# Edits to a minibinder against a group II intron maturase domain protein

The target, a group II intron maturase-specific domain-containing protein from Bacilli, is modelled with this sequence: MYYRWIQYFGTGFIKRYIQNIESCLHRRMRQQILKRWKKCRTKIERLIALGLDLDSAKRIGFSRKKYWCLARTPELHRAITKEKLYQWGLVNLVALAERVYLTY

The starting design is a 94-residue minibinder: SSERKERLRELLRAINEPNQRLIRFILRKIKEVVEALEKSADKGGDRERKRLERRLLKLFELLEKVAEKMMRAFMRIIDFLEDVEDEEERSSHQ

Predicted structure:
């Protein structure tokens, strides 16, 4: 990470860096959740239960792409939203950072 | 009602509570270092600025490690959360 940019971008750079950490965390979580469903049928069933249409769930469930790649797809974002992750109890890093940096 | 779902959320929050406190602490330290860098713009010289920059990078690395630890704790109980979500989805069929 190039710190010289902090002098150039200020607190906006700090916020973007924290947002990037959170985005990467969410992608890793989507990857890990998808990996836990071992069979294609299980993946499809769970994705439908999470609100995906059948065709989208089949595209993910039958995909030969690696889970890291699948985790960034629009289909996985629709099935496992950040709002669901927060509802399930995951920390909201950006909200915590906002309370620390942007309070008045 | 979603009493079981709320209990699982409370359990997850309790498991992650120490890590959330640590994250808030790290974020506050990051803010302090950034404020120090802003106040010492041209006054502190290169040695002081580089020292603060190294501390900031270490704080970001620590933040990433704690966030990863929280993710691993969350993943241990995700099956329970998925079961609760499946139960809720089934009872809300259109």

The binder meets a largely helical site with two helices of its own. Helix 1 covers the target's Gly89 to Tyr101 stretch and reaches Ile14 and Ile18. Helix 2 runs past target Tyr17, Leu25, Met29 and Trp88, and forms salt bridges with target Arg28, Arg36 and Arg46.

All structures and outcomes here are computed predictions, not assay measurements. Each trial edits the best design so far, called the parent.

## 1. Positions 31 and 68

Once lysine 31 to histidine and glutamate 68 to arginine are in the sequence, predicted affinity is essentially unchanged. His31 loses the hydrogen bond to the target's Val100 backbone but keeps Tyr101 and adds Tyr104. Arg68 replaces a salt bridge to target Arg28 with a like-charge approach, suggesting that the bridge is dispensable. The parent stays.

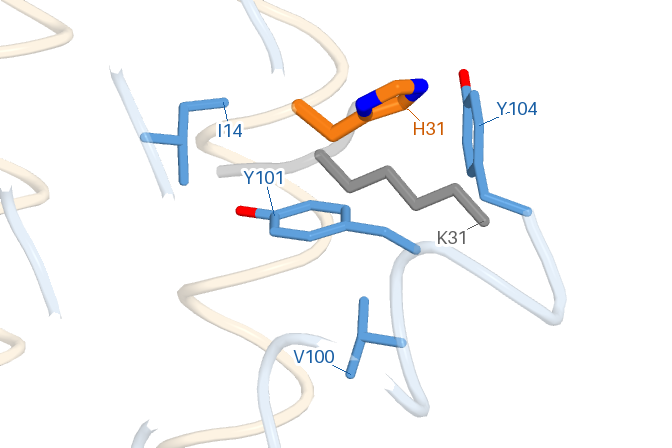
Lysine 31 to histidine near target Val100, Tyr101 and Tyr104, with the old side chain gray, the new one orange and target residues blue. In every panel, a dashed line is a polar contact in that particular model; a bond that most other predictions lack is treated as absent in the text.

## 2. Positions 23, 27 and 31

The variant with isoleucine 23 to glycine, leucine 27 to glycine and lysine 31 to tryptophan comes out far behind the parent in predicted affinity. It cannot be placed reliably on the target. In the parent, Ile23 contacts target Leu93, while Leu27 sits among target Ile18, Leu96, Ala97 and Val100. Glycines probably remove this packing and loosen helix 1, although tryptophan may contribute. The edits are dropped.

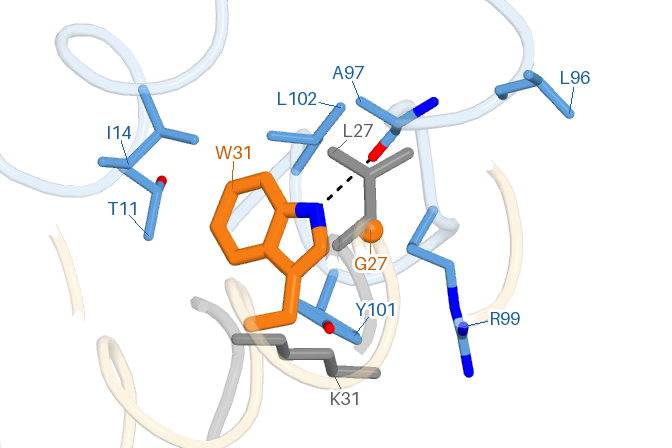
Lysine 31 to tryptophan and leucine 27 to glycine, with target Ile14, Leu96, Ala97 and Tyr101.

## 3. Positions 31, 34 and 63

Computed affinity after lysine 31 to arginine, valine 34 to isoleucine and leucine 63 to valine is about the same. Arg31 retains target Tyr101 without the Val100 hydrogen bond, Ile34 retains target Ile14, and position 63 remains marginal. These conservative swaps preserve most packing and are not kept.

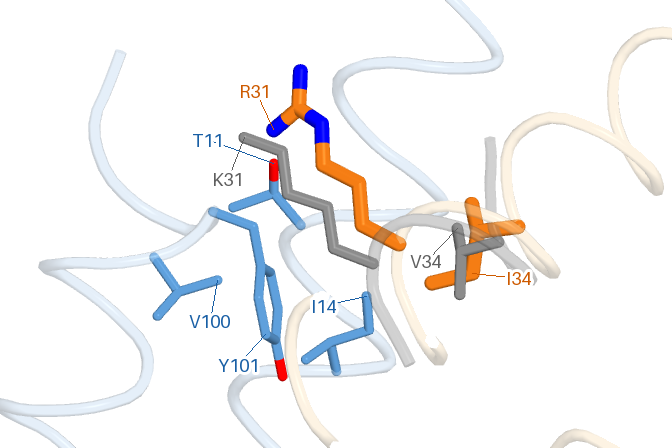
Lysine 31 to arginine and valine 34 to isoleucine, with target Ile14, Val100 and Tyr101.

## 4. Positions 34 and 56

With valine 34 to tyrosine and leucine 56 to valine in place, modelled affinity holds level. The larger Tyr34 reaches target Phe9 and Gly10 as well as Ile14, while the shorter Val56 loses target Ile6. The gain and loss may cancel. The parent stays.

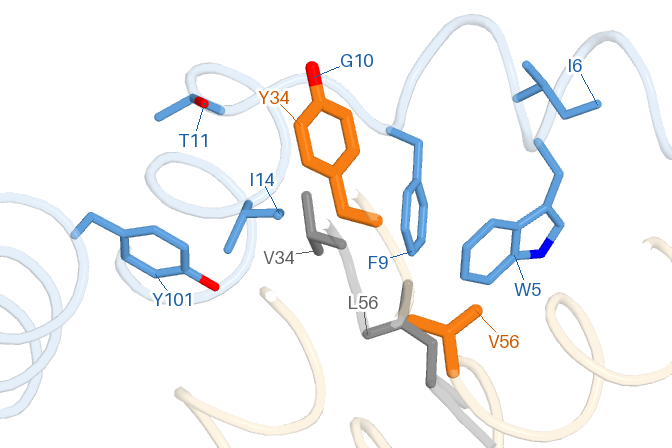
Valine 34 to tyrosine and leucine 56 to valine, with target Ile6, Phe9, Gly10 and Ile14.

## 5. Positions 62 and 75

Set against the parent, the leucine 62 to methionine and methionine 75 to leucine variant comes out even in predicted affinity. Position 62 has no lasting target contact in either form. Leu75 keeps target Gln32 and Arg36, losing Ile33 and a backbone hydrogen bond, so a similarly sized hydrophobe seems adequate. Neither edit is kept.

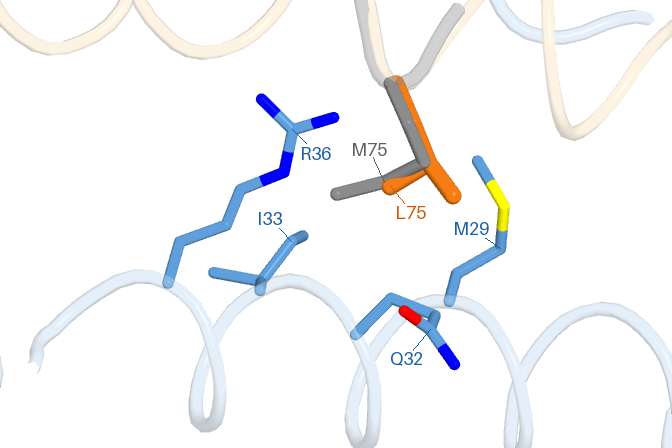
Methionine 75 to leucine, with target Gln32, Ile33 and Arg36.

## 6. Positions 24 and 31

After arginine 24 to alanine and lysine 31 to glutamate, expected affinity hardly moves. Ala24 only grazes target Leu96, which binder Ile23 now contacts. Glu31 still lies against target Tyr101, suggesting that charge matters little here. The parent stays.

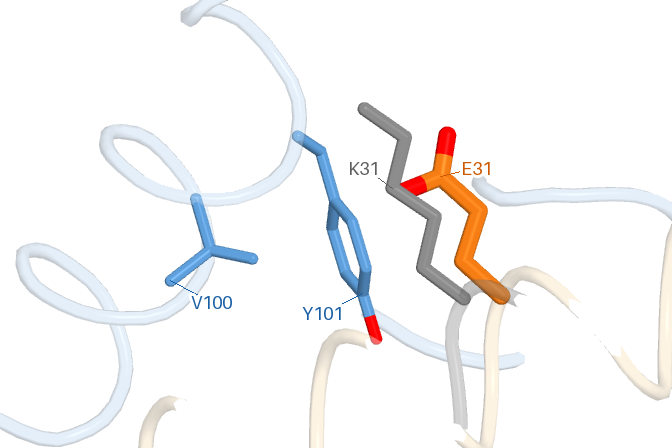
Lysine 31 to glutamate, with target Val100 and Tyr101.

## 7. Positions 12, 23 and 27

Once leucine 12 to tryptophan, isoleucine 23 to methionine and leucine 27 to tyrosine are introduced, predicted affinity is lower. All keep their partners, and Trp12 and Tyr27 add hydrogen bonds to the target backbone at Gly89 and Leu93, respectively. Binder Met71, however, loses target Leu25. Added bulk may shift the helices, but the contacts do not identify a cause. The edits are dropped.

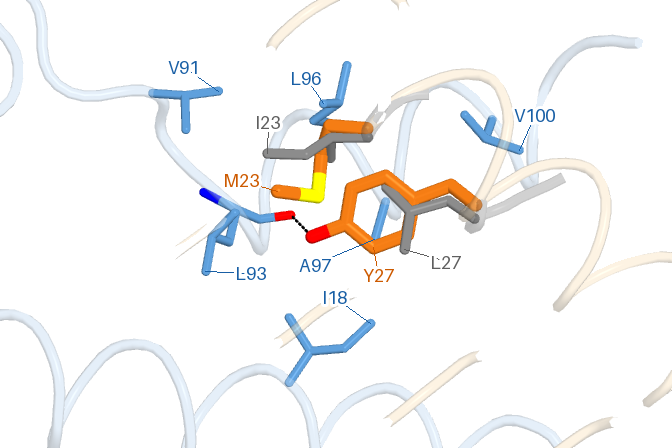
Leucine 27 to tyrosine and isoleucine 23 to methionine, with target Ile18, Leu93, Leu96 and Val100.

## 8. Positions 67 and 75

The alanine 67 to valine and methionine 75 to leucine variant roughly matches the parent in computed affinity. Val67 closes on target Leu25 and Leu93, which alanine only brushed. Leu75 contacts target Met29 and Gln32 but leaves Ile33 and Arg36. The rearranged packing brings no evident benefit and is not kept.

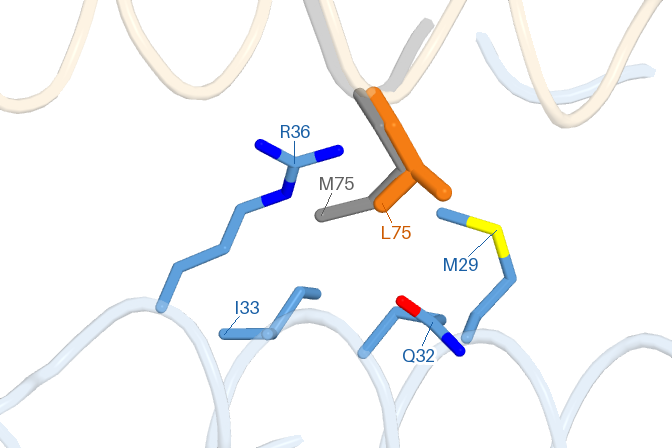
Methionine 75 to leucine, with target Met29, Gln32, Ile33 and Arg36.

## 9. Positions 16, 75 and 81

Predicted affinity after asparagine 16 to serine, methionine 75 to tryptophan and leucine 81 to tyrosine is reduced. Ser16 remains peripheral, Trp75 keeps methionine's packing partners without its backbone hydrogen bond, and Tyr81 loses a faint contact with target Trp88. Elsewhere, binder Leu12, Ile78 and Asp86 part from target Gly89, Trp88 and Arg46, respectively. The large rings may displace this end of the binder. The parent stays.

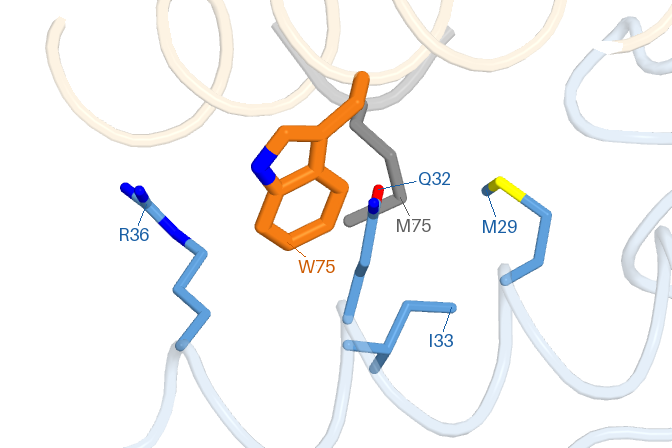
Methionine 75 to tryptophan, with target Gln32, Ile33 and Arg36.

## 10. Positions 9, 60 and 78

With arginine 9 to asparagine, phenylalanine 60 to leucine and isoleucine 78 to valine, modelled affinity is unchanged overall. Asn9 loses a marginal contact, and Val78 trades target Trp88 for Arg36. Leu60 keeps target Tyr17 but gives up Ile14, which binder Leu56 picks up. Position 60 apparently needs no ring. Nothing is carried forward.

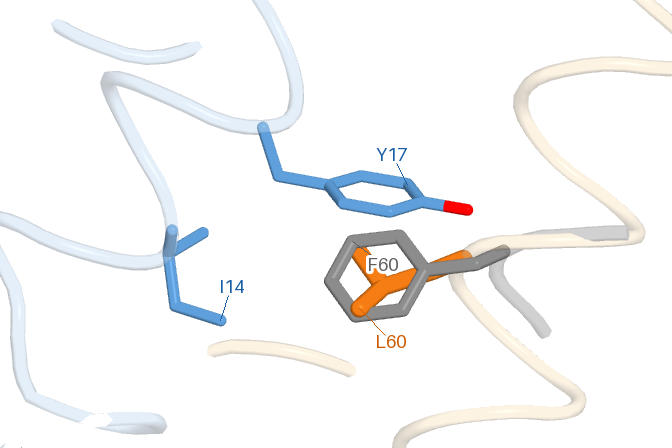
Phenylalanine 60 to leucine, with target Ile14 and Tyr17.

## 11. Positions 24, 74 and 86

The variant with arginine 24 to isoleucine, phenylalanine 74 to histidine and aspartate 86 to threonine comes out even in predicted affinity. Ile24 keeps target Leu96, and Thr86 loses the salt bridge to target Arg46. His74 gives up target Met29 but hydrogen-bonds to the Trp88 and Leu90 backbone, which may compensate. The parent stays.

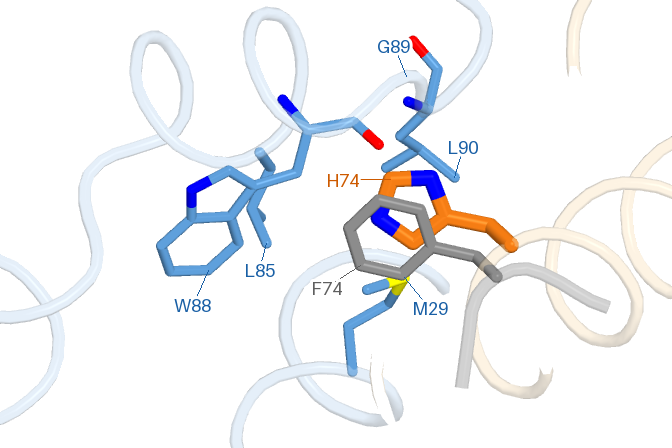
Phenylalanine 74 to histidine, with target Met29, Trp88, Gly89 and Leu90.

## 12. Positions 20, 28 and 83

Expected affinity after glutamine 20 to arginine, arginine 28 to lysine and aspartate 83 to glutamine is about the same. Arg20 retains target Val91, binder Lys28 reaches target Tyr104, and Gln83 loses a faint contact with target Arg46. These positions appear permissive, and the edits are not kept.

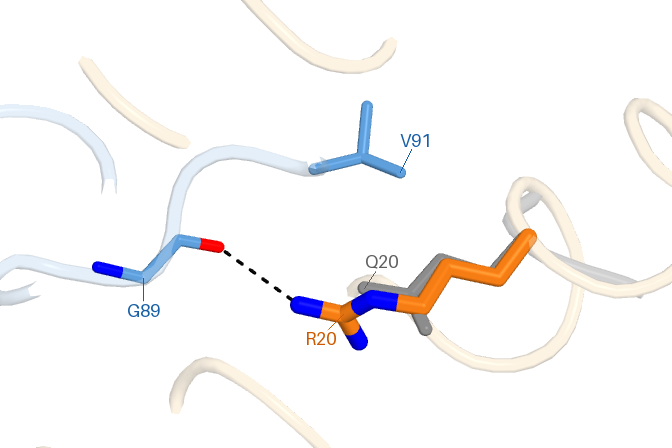
Glutamine 20 to arginine, with target Gly89 and Val91.

## 13. Positions 57 and 79

Once leucine 57 to arginine and aspartate 79 to glycine are in the sequence, predicted affinity is higher. Arg57 leaves target Met1. Gly79 replaces the salt bridge to target Arg36 with a backbone hydrogen bond, and binder Phe74 gains target Leu85. Removing the side chain may let helix 2 settle closer, though neither edit is tested alone. This variant becomes the parent.

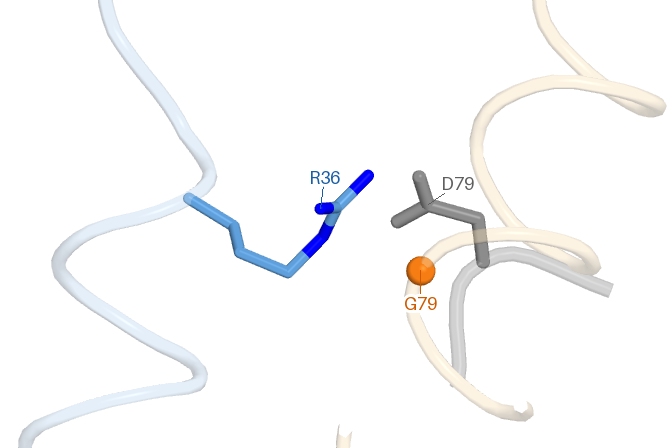
Aspartate 79 to glycine, with target Arg36.

## 14. Positions 20 and 82

The glutamine 20 to serine and glutamate 82 to phenylalanine variant ties with the new parent in computed affinity. Ser20 largely withdraws from target Val91 and Leu96. Phe82 exchanges glutamate's salt bridge to target Arg36 and hydrogen bond to Trp37 for packing against Ile33, Trp37 and Trp88. Either chemistry seems workable, and the parent stays.

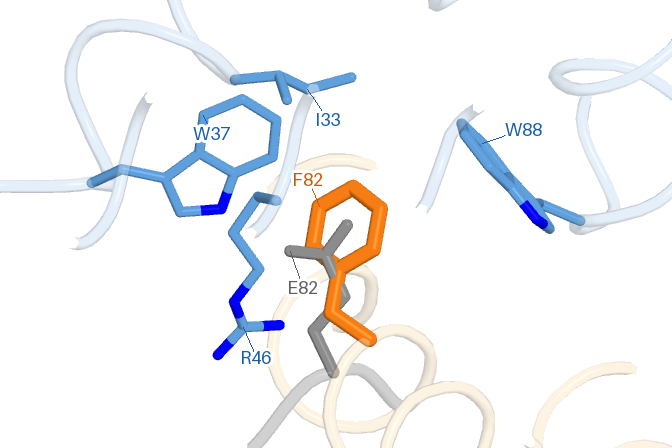
Glutamate 82 to phenylalanine, with the old binder laid onto the new pose, near target Ile33, Trp37 and Trp88.

## 15. Positions 56 and 86

Modelled affinity after leucine 56 to histidine and aspartate 86 to glutamine is reduced. His56 skims target Tyr8, where the parent's leucine has no stable contact. Gln86 loses the salt bridge to target Arg46, but that loss is tolerated in trial 11, so the contacts leave the decline unexplained. Both edits are dropped.

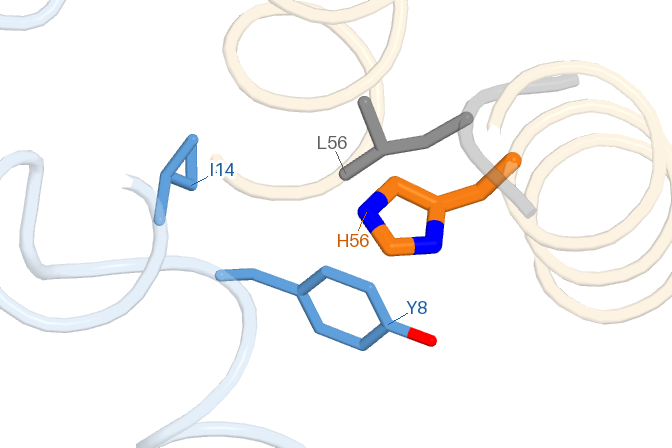
Leucine 56 to histidine, with target Tyr8 and Ile14.

## 16. Positions 12, 30 and 60

With leucine 12 to glutamine, isoleucine 30 to methionine and phenylalanine 60 to methionine, predicted affinity rises. Gln12 keeps target Gly89 and hydrogen-bonds to the Trp88 backbone, while binder Asn16 bonds to the Gly89 backbone. Met30 firms up a weak contact with target Ile14. Met60 trades Ile14 for target Phe13 and adds a backbone hydrogen bond to Tyr17. Polar groups at the loop and flexible hydrophobes along the helix plausibly share the gain. This variant becomes the parent.

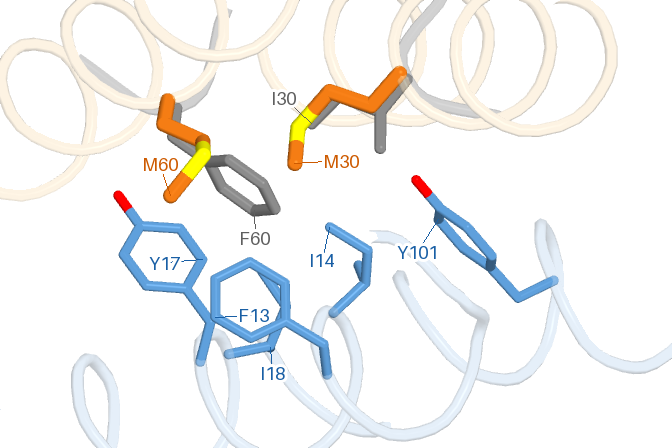
Phenylalanine 60 and isoleucine 30 to methionine, with target Phe13, Ile14 and Tyr17.

## 17. Positions 24 and 77

The arginine 24 to phenylalanine and isoleucine 77 to leucine variant comes out level in expected affinity. Position 24 moves from target Leu96 to Arg99 and Val100, and Leu77 loses target Gly89. Hydrogen bonds from binder Gln12, Asn16 and Lys31 disappear, perhaps offset by new contacts with target Tyr3, Ile6 and Gln87. The parent stays.

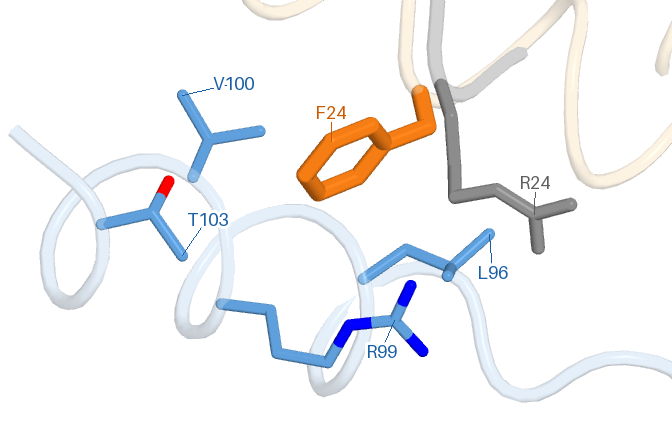
Arginine 24 to phenylalanine, with target Leu96, Arg99 and Val100.

## 18. Positions 34 and 71

Predicted affinity after valine 34 to lysine and methionine 71 to glutamate is improved. Lys34 leaves target Gly10 and lays its long chain against Thr11, Ile14 and Tyr101. Glu71 preserves methionine's packing on target Leu25, Arg28 and Met29 while adding a salt bridge to Arg28. Both combine a hydrocarbon stem with a charged tip, which may explain their joint benefit. Both are kept.

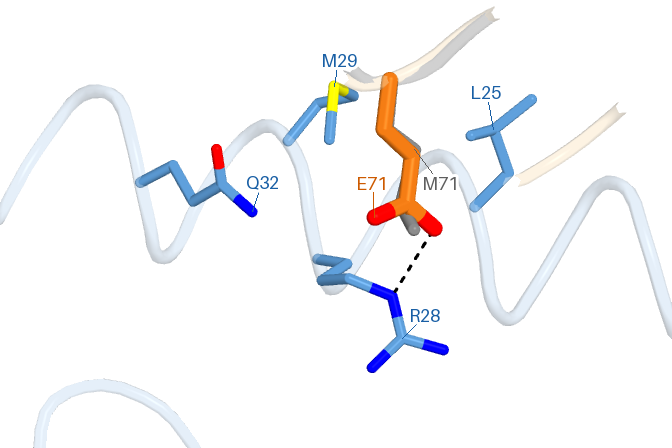
Methionine 71 to glutamate, with target Leu25, Arg28 and Met29.

## What the target favors

The best design combines the edits of trials 13, 16 and 18. It has a confidently modelled interface and far higher predicted affinity than the start.

Its sequence is: SSERKERLRELQRAINEPNQRLIRFILRKMKEVKEALEKSADKGGDRERKRLERRLRKLMELLEKVAEKMERAFMRIIGFLEDVEDEEERSSHQ

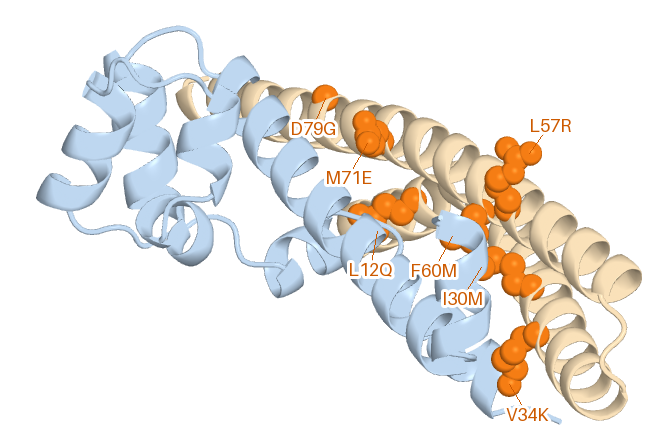
The final complex, with the target pale blue, the binder pale orange and side chains that differ from the start as orange spheres.

The predictions favor a hydrophobic center, with binder Ile23 and Leu27 against target Leu93 to Val100, Phe74 between target Met29 and the Trp88 loop, and a medium-sized hydrophobe at 75. Methionine at 60 suits target Phe13 and Tyr17.

Around this center, they favor amides at binder positions 12 and 16 for the target's loop backbone, lysine at 34 beside target Tyr101, glutamate at 71 facing target Arg28, and glycine at 79 beside target Arg36. Binder positions 20, 24 and 31 accept varied side chains.

The models argue against paired glycines at 23 and 27, and against combinations placing large rings at 12 and 27 or at 75 and 81. Histidine 56 with glutamine 86 is also disfavored. Added hydrogen bonds alone do not ensure a predicted gain, and because every trial combines edits, each single-position preference remains an inference.